The target was a CdvA-like coiled-coil domain-containing protein from Candidatus Bathyarchaeota.

Target sequence: MRDGTDEIIKTKLYGEIETLEQQYRALKGYLAGKDDNSLEIVGAAKGFRDTLNKISTRVLTLYTLEGQKTKITWDSLLTNIDNALETLKSSRSKPKPAIQLALNISEPKIEEVMSYLLTLKKSLQ

Starting nanobody (VHH), numbered sequentially along the chain: EVQLVESGGGLVQPGGSLTLSCAASGFTFSDYIMAWYRQAPGKKRELVAYIDTDGITSYMKSVKGRFTISRDNAKNSVYLQMNSLRAEDTAVYYCAAVSARYSEQYWGQGTLVTVSS

The two are predicted to dock like this:
Amino acid sequence: MRDGTDEIIKTKLYGEIETLEQQYRALKGYLAGKDDNSLEIVGAAKGFRDTLNKISTRVLTLYTLEGQKTKITWDSLLTNIDNALETLKSSRSKPKPAIQLALNISEPKIEEVMSYLLTLKKSLQ
Amino acid sequence: EVQLVESGGGLVQPGGSLTLSCAASGFTFSDYIMAWYRQAPGKKRELVAYIDTDGITSYMKSVKGRFTISRDNAKNSVYLQMNSLRAEDTAVYYCAAVSARYSEQYWGQGTLVTVSS
């Protein structure tokens, strides 16, 4: 029996899911465009990664700490994005192919995660 | 190797206070939600309090106002200040570290708190 902190966490989670959806859409748009969008691609990938990590923490606090199991796992997606971002810091790799590769490797997991989060967002309304 | 080491348990009279500490190593402490659980004999382990990576805290209703969880990321430590202790707070208290990213929940070995006259 908790002290009502769950409502604060649910509010943050709802907003973070909406932010993640916007960030993913923007990232896909920059990657599909013909322009050199290197700054925008890196920023959107970093934002998507940070928002996703925050969301995973919210889900953990709301459900897993109370003994509910979630079927979603986050590590491979976060790791793939982190590896791409770290490569860009330590080399002169171009952002577009590096981030696109990370998304291509992760596509089934991204679809699984985004589908789960859509369902979760509806349940928070 | 991940380690969580609790300390600060002991015998205390009703109305007394104790501070539990948990020292962590082997993982990036600031990325983990830290929690205290307790288990009394014959009962299920229950979540007492947590502090998330943003510093947001939550308590079970029976301890809110009496217990305070805090963390010090520079010292890789989490604390549970327990005031106004009652006989029903008697339990083994466990420190836990939880991350969704790693799909892992790490546990300490526990520290016994006995509240008795």

All structures and binding outcomes here were computed, not measured.

The first candidate was R101D in CDR3. The binder's R101 formed salt bridges with target D75 and D82, lay against L78 and sat near the like-charged R49. Relative to the parent, the best design so far, R101D made the predicted interaction much weaker. No reliable pose emerged, probably because the edit put a negative charge beside two target carboxylates.

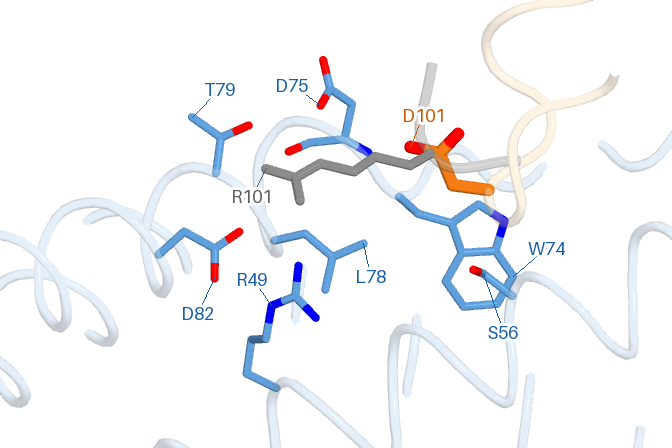
R101D laid onto the parent's pose near target R49, D75, L78 and D82, with the old side chain gray, the new one orange and target residues blue. The close-ups each come from a single predicted structure, whose polar contacts are dashed; the text counts only contacts that most of the models share.

S58Y replaced a CDR2 serine that hydrogen-bonded to target D3 and rested on T5. With S58Y, the modelled binder held the target less firmly. It could not be placed with confidence; the ring may have been too bulky for the serine's niche.

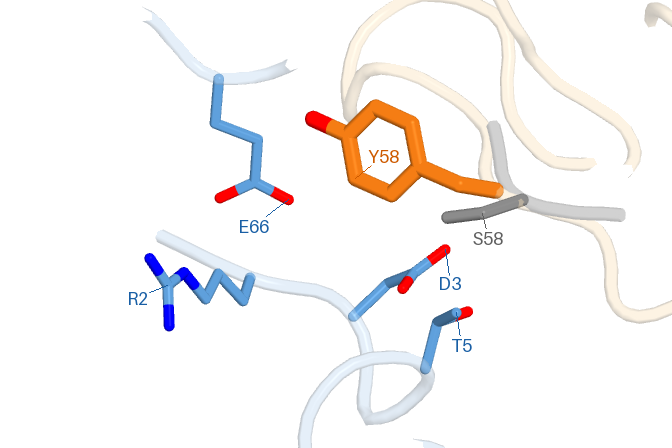
S58Y beside target R2, D3, T5 and E66.

S58Y+Y59N also replaced the neighboring tyrosine, whose backbone hydrogen-bonded to target D3. With this pair, the binder was expected to bind less tightly. The pose was again uncertain, and adding Y59N did not make up for S58Y.

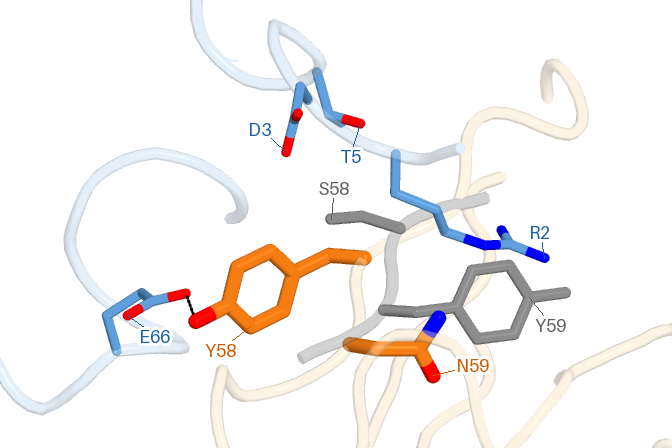
S58Y+Y59N beside target R2, D3, T5 and E66.

T53I changed a CDR2 threonine that only grazed target T57. Where T53I was made, predicted affinity slipped. The isoleucine settled against target T57 and binder I33 reached target L65, but binder Y37 lost its hydrogen bond to the L65 backbone. That loss may have outweighed the added packing.

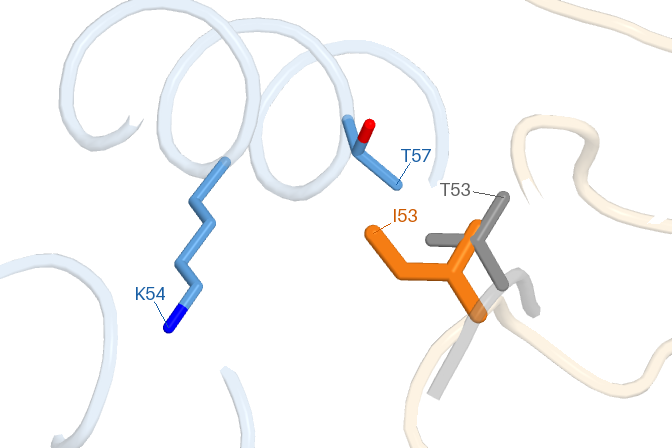
T53I beside target K54 and T57.

A100F+R101Y put two aromatics into CDR3, where A100 touched target S56 and L60 and R101 paired with target D75 and D82. The computed outcome for engagement of the target was a large loss. No dependable pose was found. Removing the salt bridges was a likely cause, though the phenylalanine could have contributed.

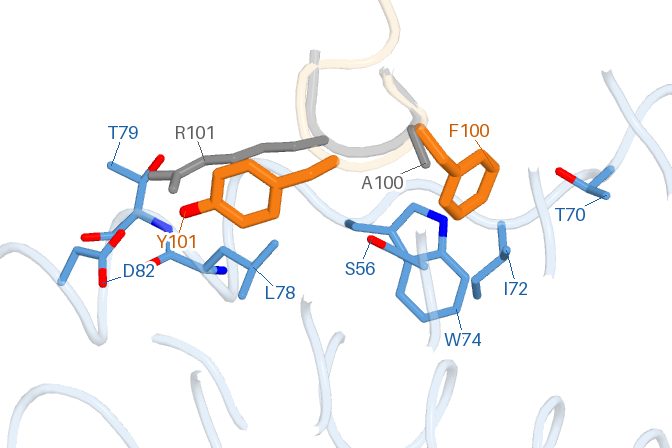
A100F+R101Y laid onto the parent's pose near target S56, W74, L78 and D82.

S99T+Q105M changed two CDR3 residues: S99 just brushed target L60, and Q105 had no lasting contact. For this binder, predicted association was favored over the parent, and both edits were carried forward. Binder T99 still only brushed target L60, M105 skimmed target T64 and L65, and binder A100 shifted from target S56 and L60 to W74. The loop may have seated differently, but neither edit could be credited alone.

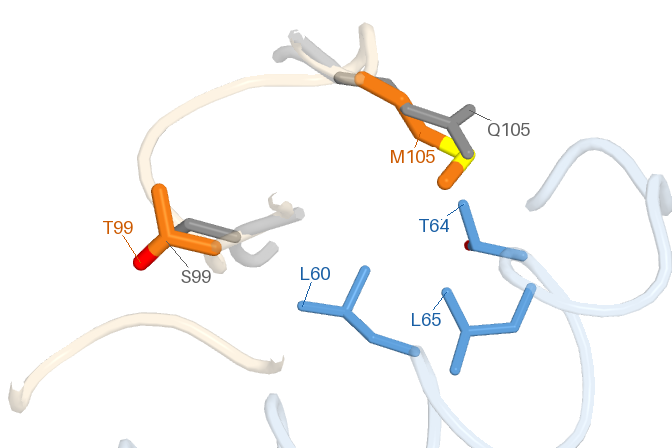
S99T+Q105M beside target L60, T64 and L65.

S58G+A100K was made on the new parent, where S58 hydrogen-bonded to target R2 and D3 and rested on T5, and A100 touched target W74. The pair made the modelled interaction weaker. The glycine kept only faint contact with target D3 and T5, while the lysine lay along target N53 and S56. Binder D52 gained target T57, but binder L47 lost its bond to target R2 and its packing on L65, and binder R101 left target L78. The missing hydrogen bonds plausibly explained part of the drop.

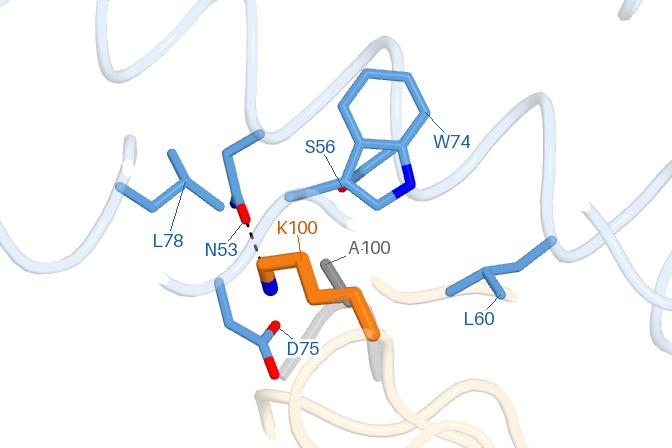
A100K among target N53, S56, L60, W74, D75 and L78.

D54Q+A100Y replaced the CDR2 aspartate that salt-bridged to target R58 and the alanine against target W74. In the prediction, the binder held the target far less firmly. The glutamine found no steady partner, and the tyrosine leaned on target N53 and L78. Binder I56 lost target I9, and binder R101 lost target L78. The broken salt bridge and crowding by the ring could both have mattered.

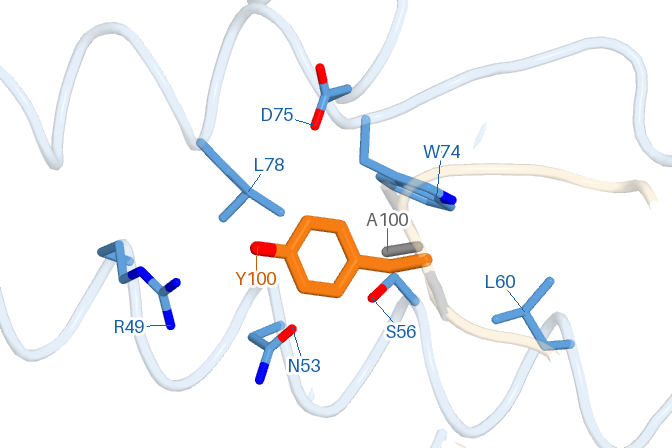
A100Y among target N53, S56, W74 and L78.

Y59K+A100D changed the tyrosine whose backbone bonded to target D3, along with the alanine next to target W74. The binder was expected to bind much less tightly. With no trustworthy pose, contacts could not explain this, although an aspartate might have been repelled by target D75.

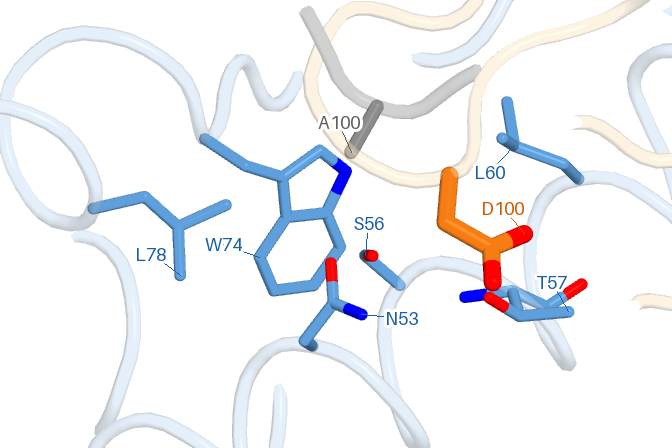
A100D laid onto the parent's pose near target N53, S56, L60 and W74.

Y59K+A100R altered the same contacts with target D3 and W74, using two positive side chains. Computed affinity fell steeply, and the pose was again unresolved. Since opposite charges at binder position 100 fared alike, either the shared Y59K or a general intolerance of charge there may have been responsible.

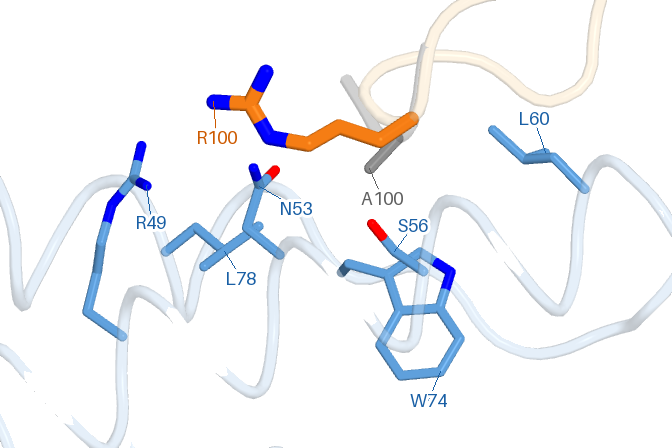
A100R among target R49, N53, S56, L60, W74 and L78.

S58L+A100K replaced the serine bonded to target R2 and D3 and the alanine on target W74. The predicted result for engagement was a large loss, with no well-defined pose. S58G+A100K had cost less against the same parent, suggesting that bulk at binder position 58 was more disruptive than removing the side chain.

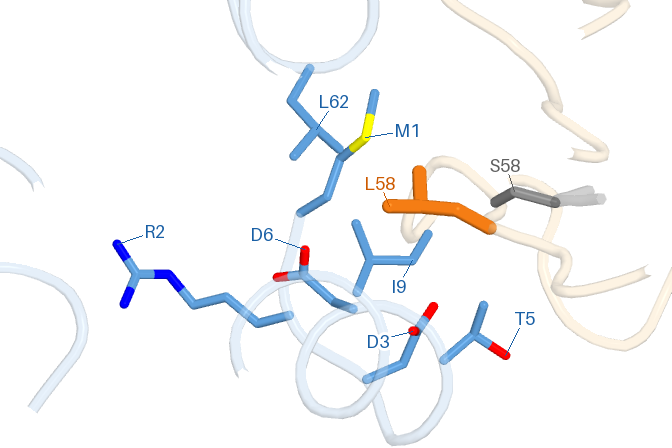
S58L among target R2, D3, T5, D6 and I9.

Y59W enlarged the ring of a residue that held target D3 through its backbone. Modelled association was disfavored relative to the parent. The tryptophan lay against target D3 without those hydrogen bonds. Binder L47 moved from target R2 to M1, and binder S58 lost its backbone bond to target R2. The tyrosine side chain seemed to help align the binder with the target's N-terminus.

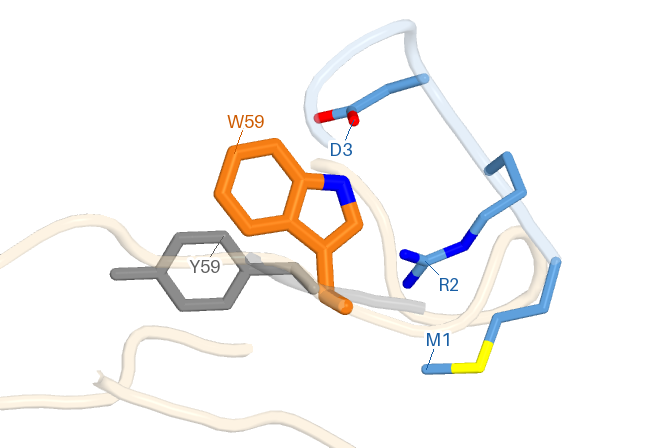
Y59W beside target M1, R2 and D3.

A100N put a small amide in place of the alanine touching target W74. It made the predicted interaction stronger, and this candidate became the parent. The asparagine kept target W74, rested on S56 and hydrogen-bonded to N53 and S56. It was apparently long enough to reach these polar partners without displacing its neighbors.

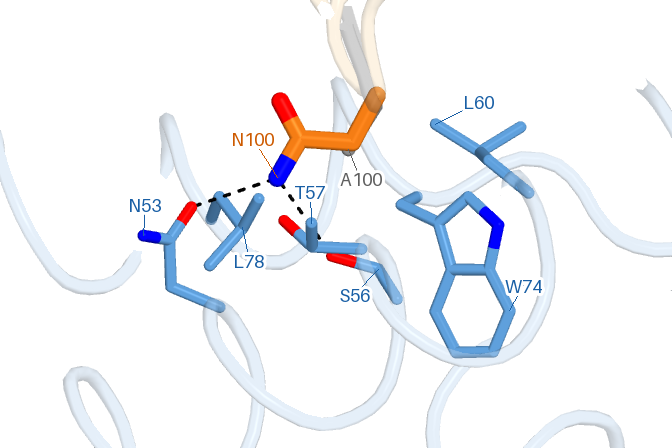
A100N among target N53, S56, T57, L60, W74 and L78.

M105Y replaced the methionine that now rested on target T64. With M105Y, the modelled binder held the target far less firmly. Yet the tyrosine hydrogen-bonded to the target T64 backbone and lay against T64 and L65, and binder V98 also gained target L65. The contacts did not explain the loss.

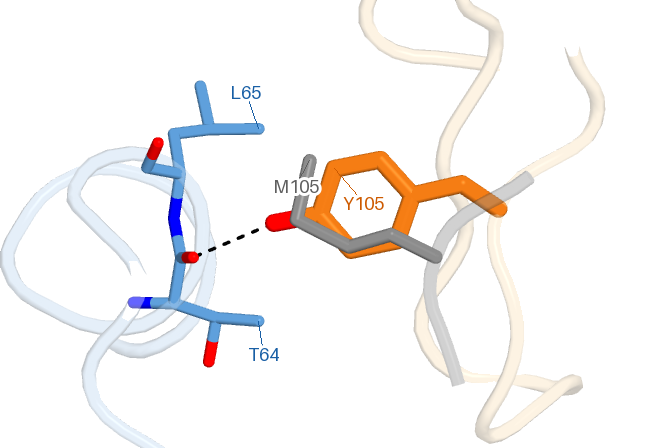
M105Y beside target T64 and L65.

Y59D introduced an acid where the binder's backbone paired with target D3. The binder was expected to bind much less tightly. The aspartate made no persistent contact, and binder L47 and S58 lost their backbone bonds to target R2. New packing by binder Y50 and M60 on target R2, and by binder I33 on target L65, did not compensate. Repulsion from target D3 probably helped undo the pairing.

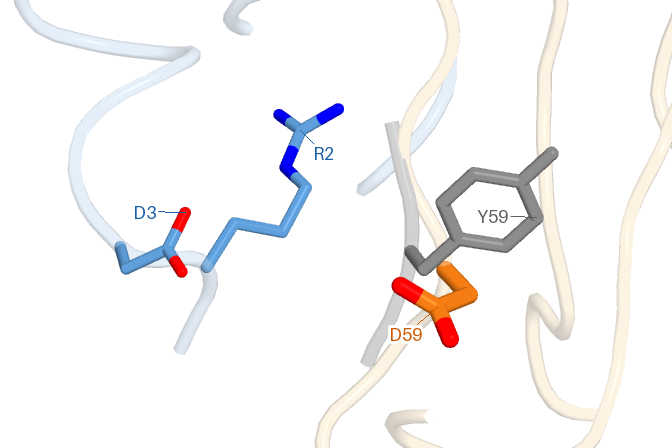
Y59D beside target R2 and D3.

R101H replaced the arginine that bridged target D75 and D82, touched L78 and, in this parent, hydrogen-bonded to T79. Where R101H was made, predicted affinity dropped sharply. The histidine only just reached target D75. Being shorter and mostly neutral, it likely could not serve both carboxylates.

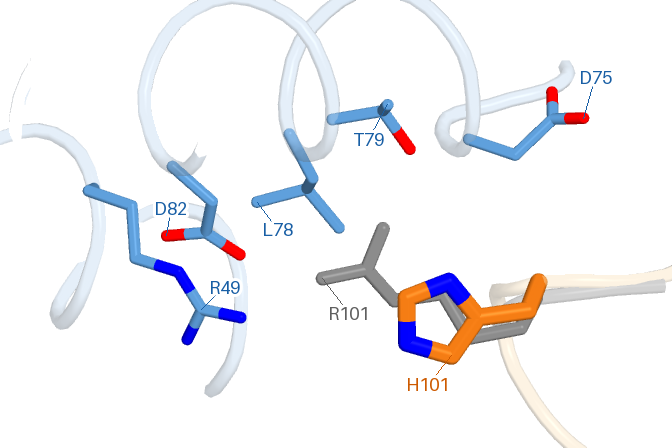
R101H among target R49, D75, L78, T79 and D82.

D54E+Y59G lengthened the acid paired with target R58 and removed the side chain of the residue bonded to target D3. The computed outcome for engagement was a loss. The glutamate kept the salt bridge and the glycine kept a backbone-to-backbone bond with target D3, but binder L47 and S58 lost their hydrogen bonds to target R2. This resembled Y59W and Y59D, though a cost from D54E could not be excluded.

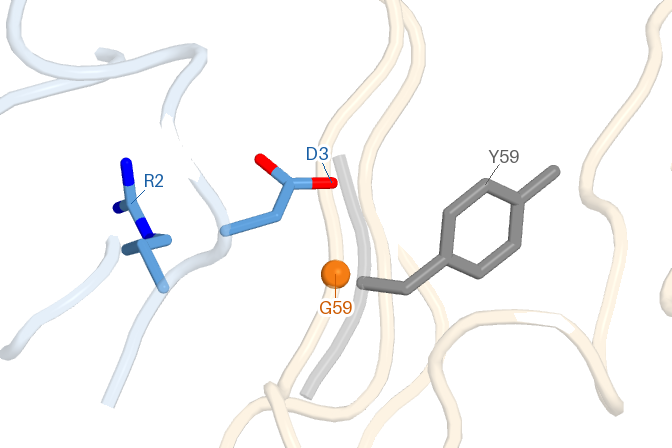
Y59G beside target R2 and D3.

The best design overall carried S99T+A100N+Q105M and was predicted to bind far better than the start, with a confidently modelled interface.

Final sequence: EVQLVESGGGLVQPGGSLTLSCAASGFTFSDYIMAWYRQAPGKKRELVAYIDTDGITSYMKSVKGRFTISRDNAKNSVYLQMNSLRAEDTAVYYCAAVTNRYSEMYWGQGTLVTVSS

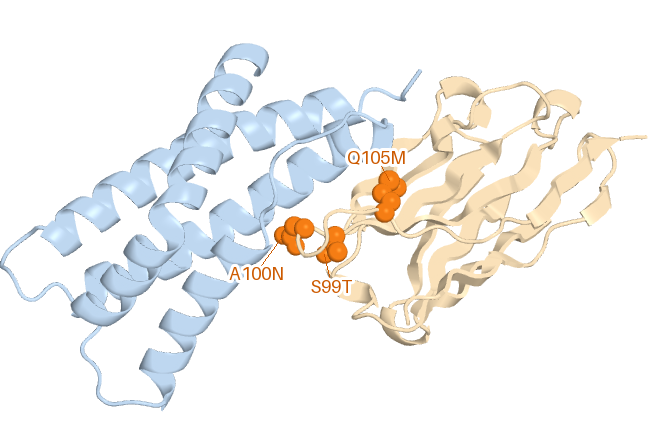
The whole final complex, with the target pale blue, the binder pale orange and the side chains that differ from the start as orange spheres.

The predictions favored a binder that gripped both the target's helices and its N-terminus. In CDR3, that meant a long, positive arginine at 101 for target D75 and D82, and a small, neutral asparagine at 100 for target N53, S56 and W74. Binder T99 and M105 were favored as a pair. In CDR2, the best design kept a small hydroxyl at 58 and tyrosine at 59 for the hydrogen bonds to target R2 and D3, and an acid at 54 for target R58. Binder I33, Y50 and V98 covered target T57, L60, T61 and L65 but were never varied.

The predictions disfavored aspartate or histidine at binder position 101, bulk at 58, tryptophan or aspartate at 59, isoleucine at 53 and tyrosine at 105. Charged or aromatic residues at 100 appeared only in losing candidates, though always alongside another edit. Extra contacts alone did not ensure better predicted binding; the one single edit that helped added hydrogen bonds while leaving the existing ones intact.